# Redesigning a minibinder for a winged helix-turn-helix protein

The target was a winged helix-turn-helix domain-containing protein from Cyanophyceae.

Target sequence: MTYLEFNILHLLANYPDRAWSRQQIIEKIWGWNCNNPGDEQIVSVHIAQIRKKLSQVDAAAAQLIKTVRNYGYRFDRPPICENTLNQNVS

Starting binder: SSPAEEAENAEVRAIVRELFDKMHDLMVAIDDGEPLKGIMRRLKKLLREVRRAMKRYRGNAIAQYPGANLELGVSALIDYVGILQKAEAAAAN

All structures and binding effects described here were computed, not measured.

## Trial 1: V28L + N69W

The binder's V28, in helix 1, rested against target T67 and R69, while N69, in helix 3, touched target I42. Enlarging both made the design badly underperform the start in silico. Leucine kept the same partners and tryptophan added target V45 and H46, so broader contact alone was not enough.

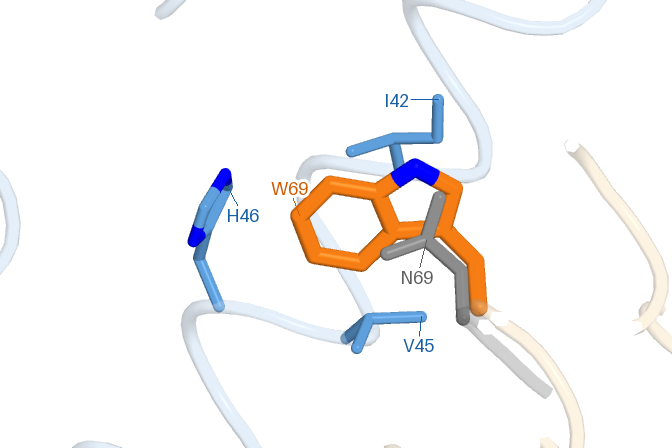
N69W beside target I42, V45 and H46, with the old side chain gray, the new one orange and target residues blue. Here and below, any dashes link polar atoms that lie close in one sampled model; the text follows the consensus of the predictions, so the two can differ.

## Trial 2: D31Q + Y80M

In helix 1, binder D31 formed a salt bridge with target R51, touched K66 and hydrogen-bonded to T67. Binder Y80, in helix 3, lay against target R51, K52 and S55. By the model, the variant was far less likely to bind. It had no reliable placement, perhaps because neutral glutamine cannot form a salt bridge.

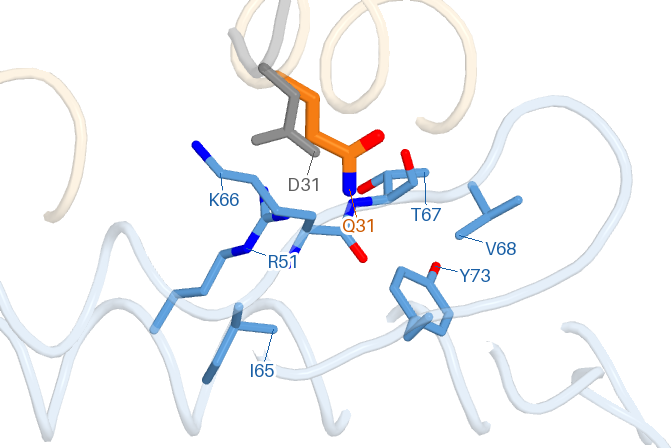
D31Q overlaid on the earlier pose, near target R51, K66 and T67.

## Trial 3: M23R + Y80I

Binder M23, in helix 1, touched target S44 and V45, and was changed together with Y80. The pair heavily underperformed in silico, leaving its position uncertain. Burying arginine's charge at a methionine site may have been costly.

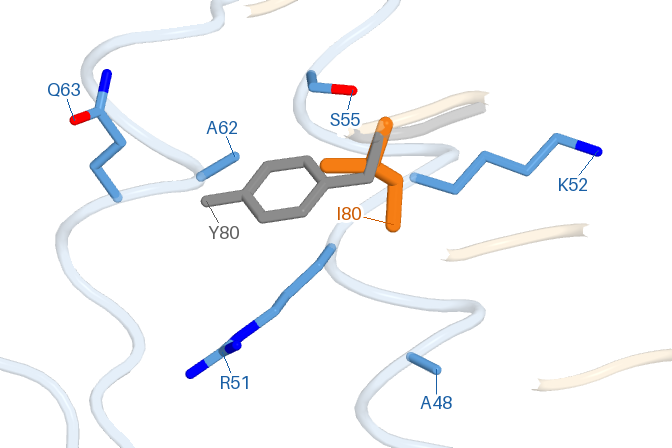
Y80I overlaid on the earlier pose, near target R51, K52 and S55.

## Trial 4: M27Y + D31E

Binder M27 nestled against target S44, I47 and Y73, one turn from D31's salt bridge. Changing both left binding much less likely, by the model, and no dependable complex emerged. Glutamate kept the charge, suggesting trouble with its extra length or tyrosine's bulk.

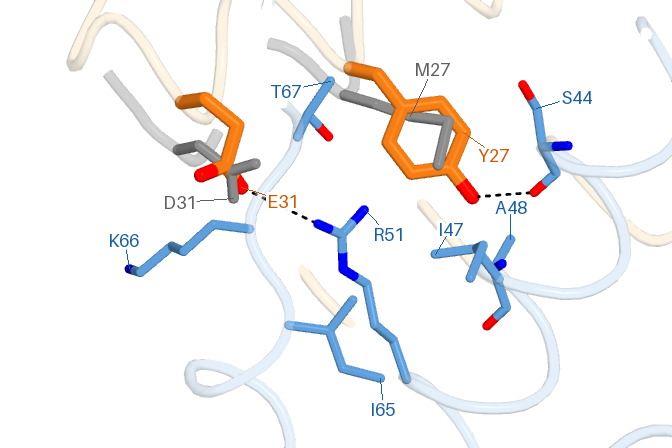
M27Y + D31E among target S44, I47, R51 and T67.

## Trial 5: L72Q + Y80H

The backbone of binder L72 hydrogen-bonded to target Q49, two turns before Y80 in helix 3. This variant underperformed in silico, though less severely than earlier ones. The backbone bond survived, but histidine traded target S55 for A62, and binder L84 lost target Q63, possibly loosening that end of the interface.

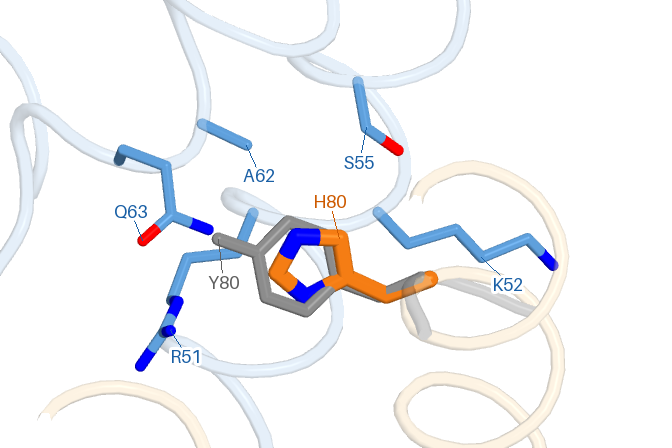
Y80H with target R51, K52, S55, A62 and Q63.

## Trial 6: N69W + I83K

Binder N69 touched target I42, and farther along helix 3, I83 met target S55 and Q56. The model rated their replacement far less likely to bind and could not settle on a placement. Both N69W variants had now fared poorly, though neither isolated the tryptophan.

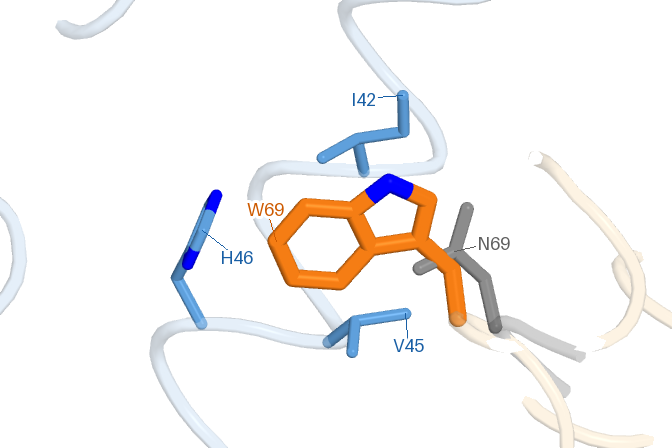
N69W near target I42, V45 and H46.

## Trial 7: R17S + G38D

Neither binder R17, in helix 1, nor G38, in helix 2, consistently touched the target. The variant outperformed the start in silico and became the running best. Serine only grazed target Q41 and aspartate made no lasting contact, so the contacts did not explain the gain.

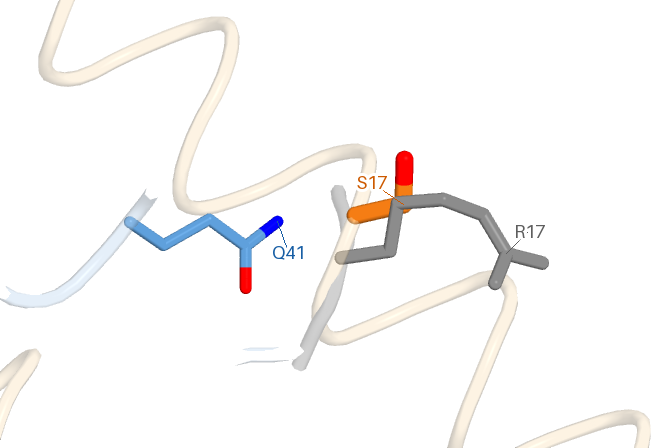
R17S beside target Q41.

## Trial 8: D79W + I83L

In helix 3, binder D79 formed a salt bridge with target K52, and I83 leaned on target S55 and Q56. In silico, the changes greatly underperformed the running best. No trustworthy complex formed, plausibly because tryptophan could not balance the lysine's charge.

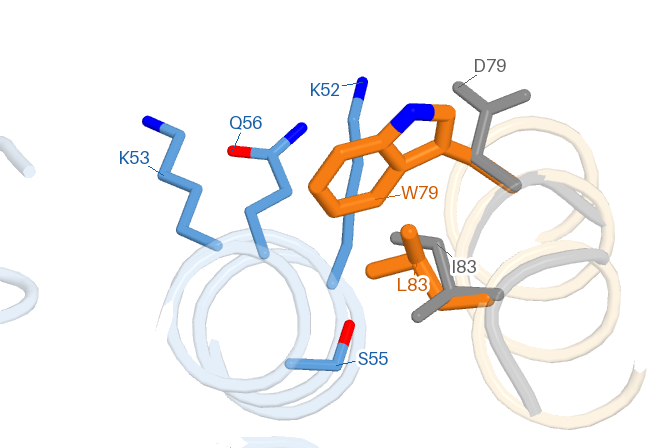
D79W + I83L overlaid on the earlier pose, near target K52, S55 and Q56.

## Trial 9: M27W + L77M

Binder M27 now touched target T67 as well as S44, I47 and Y73, while helix 3's L77 covered target A48. Binding became far less likely, by the model. The placement was unresolved, and rigid tryptophan may have been too large for methionine's space.

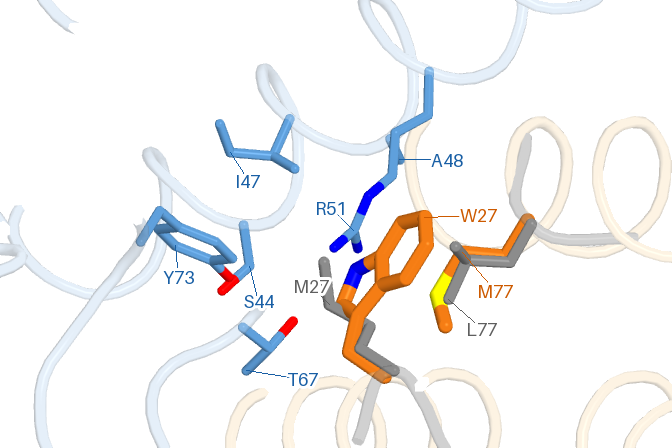
M27W + L77M around target I47, A48 and Y73.

## Trial 10: M27F + V28W

Aromatic rings replaced binder M27 and V28, which together spanned target S44, I47, T67, R69 and Y73. The result underperformed by a wide margin in silico. Phenylalanine gained target A48 and R51, but both positions lost T67, hinting that the rings fitted this surface poorly.

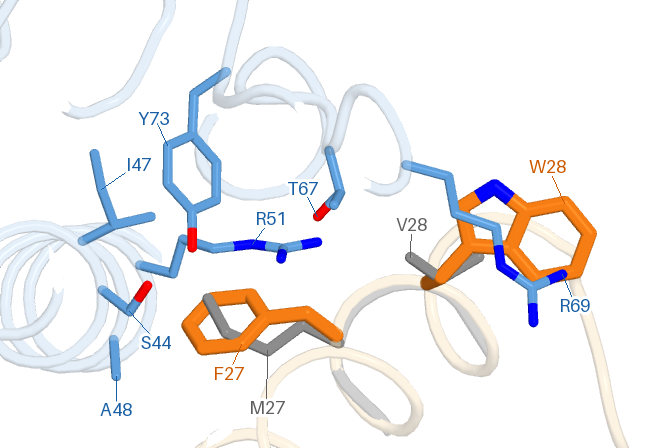
M27F + V28W with target I47, T67, R69 and Y73.

## Trial 11: V28E + D31W

Binder V28 sat against target T67 and R69, and D31 paired with target R51. By the model, this version was much less likely to bind, with no clear docking position. Glutamate might complement target R69, but tryptophan's removal of the salt bridge probably outweighed any benefit.

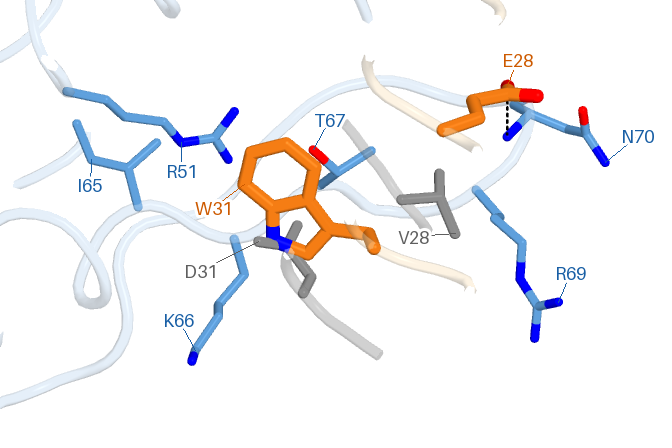
V28E + D31W near target R51, T67 and R69.

## Trial 12: D21N + P66H

Binder D21, in helix 1, and P66, in helix 3, had no stable target partners. Changing them produced a design that outperformed in silico and took over as the running best. Histidine reached target D39, asparagine brushed target Q41, and binder F20 gained target V45. The wider interface may have helped, though neither change was tested alone.

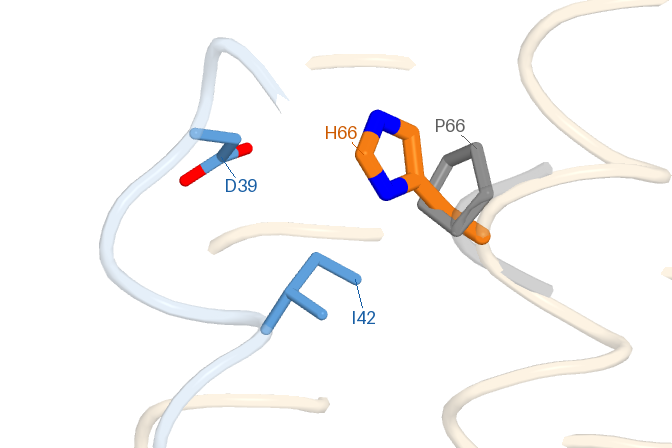
P66H beside target D39 and I42.

## Trial 13: A76K + I83L

The binder's small A76, in helix 3, tucked against target A48, Q49 and K52, while I83 met target S55 and Q56. The model judged the variant far less likely to bind. The new lysine sat near target K52, probably causing repulsion. Leucine only skimmed its partners, and binder L72 lost its backbone bond to target Q49.

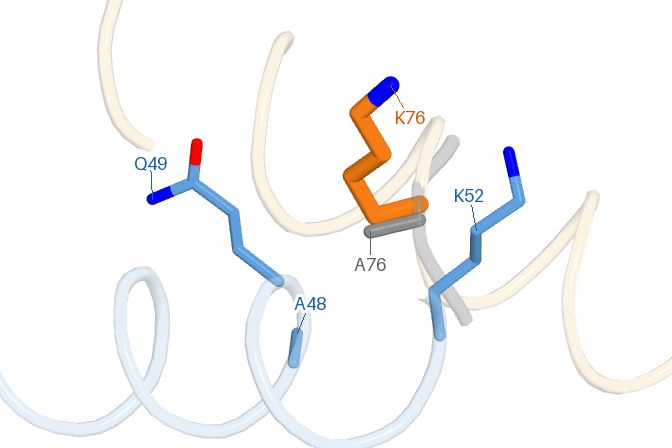
A76K among target A48, Q49 and K52.

## Trial 14: D31L + Y80F

Binder D31 and Y80 both contacted target R51. Stripping their polar groups made the design underperform sharply in silico, without a reliable pose. Leucine can supply neither aspartate's charge nor its side-chain hydrogen bonds, a likely cause.

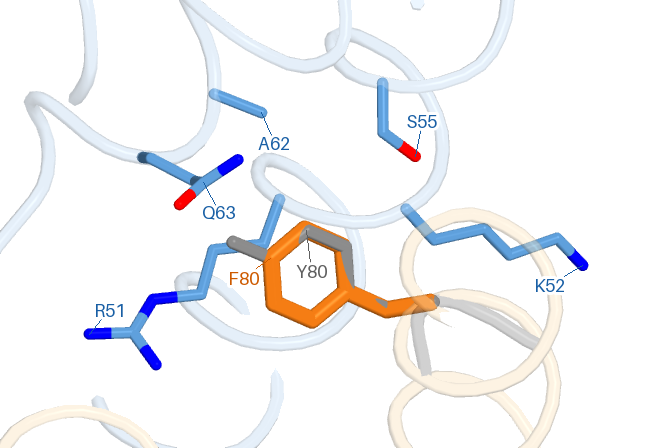
Y80F overlaid on the earlier pose, near target R51, K52 and S55.

## Trial 15: H66Y + Y80R

Binder H66 touched target D39, and Y80 lay across target R51, K52 and S55. This pair was much less likely to bind, by the model. Tyrosine hydrogen-bonded to target N36 and D39, but arginine put positive charge beside target R51, and that repulsion may have dominated.

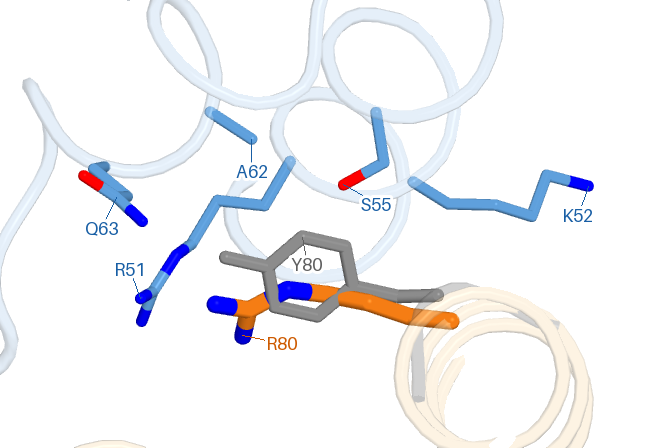
Y80R beside target R51, K52 and S55.

## Trial 16: H24G + Y80L

Binder H24, in helix 1, lightly brushed target R22, S44 and Y73, while Y80 still covered target R51, K52 and S55. The variant outperformed in silico, becoming the running best.

Glycine made no lasting contact, and leucine kept target R51 and K52. Binder D25 replaced D32 as the salt-bridge partner of target R69, and binder L84 gained target A59, although some contact with target T67 was lost. The smaller residues may have let the helices settle differently.

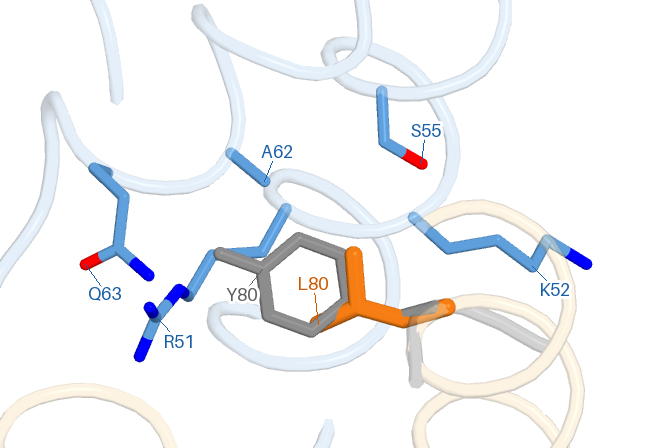
Y80L beside target R51, K52 and S55.

## Trial 17: D31Y + L77V

Binder D31 still held target R51, K66 and the T67 backbone, and L77 covered target A48. Their replacement greatly underperformed in silico and left the complex ill-defined. Losing the salt bridge was again a plausible reason.

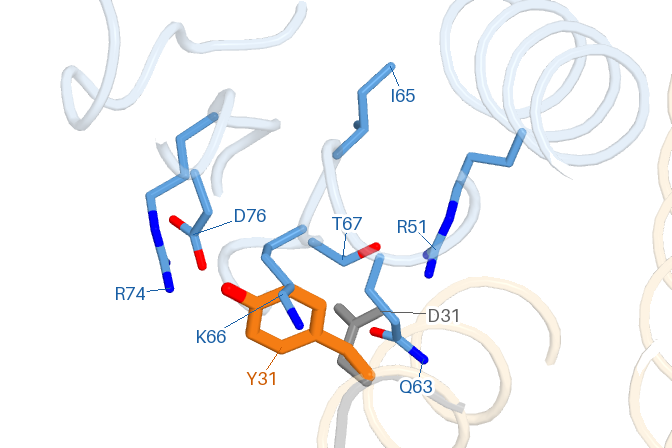
D31Y overlaid on the earlier pose, near target R51, K66 and T67.

## Trial 18: M27N + L77Y

Binder M27 now rested on target I47, A48 and Y73, sharing A48 with binder L77. By the model, the changes made binding far less likely. Asparagine hydrogen-bonded to target R51 and T67, tyrosine stayed on A48, and binder D25 lost its salt bridge. The new polar contacts apparently could not make up for that loss and methionine's nonpolar packing.

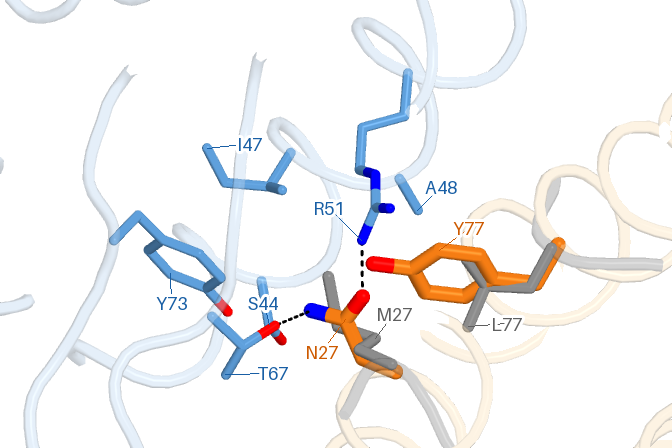
M27N + L77Y among target I47, A48, R51 and T67.

## The final design

The best design came from trial 16 and carried R17S + D21N + H24G + G38D + P66H + Y80L. It far outperformed the start in silico, with a confidently predicted interface.

Final binder: SSPAEEAENAEVRAIVSELFNKMGDLMVAIDDGEPLKDIMRRLKKLLREVRRAMKRYRGNAIAQYHGANLELGVSALIDLVGILQKAEAAAAN

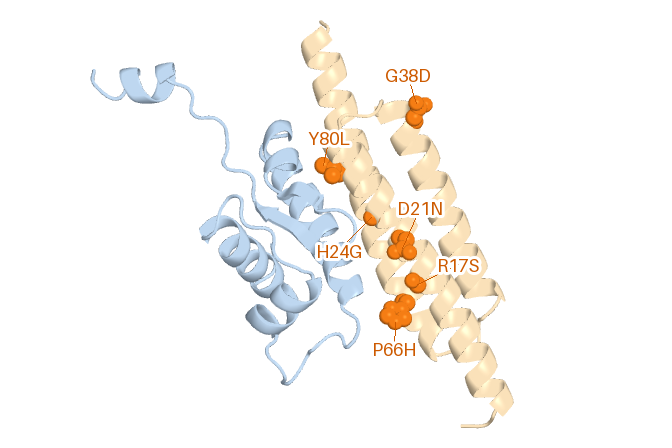
The final complex, with the target pale blue, the binder pale orange and side chains that differ from the start as orange spheres.

## What this target wants

The predictions favored a nonpolar face on binder helices 1 and 3: M23 against target S44 and V45, flexible M27 against I47, A48 and Y73, and small A76 with L77 over A48. Binder F20, V28, H66, N69, I83 and L84 extended the interface, and leucine sufficed at position 80.

They also favored acids opposite the target's positive charges: binder D31 with target R51, D79 with K52, and D25 with R69. Every variant replacing D31 or M27 fell far behind, although changes always came in pairs, so individual blame remains an inference.

By the model, it was best to avoid positive side chains at binder positions 76 and 80, and extra bulk at 27, 28 and 69. The predicted gains came mostly from changing residues with little or no target contact while leaving the central ones in place.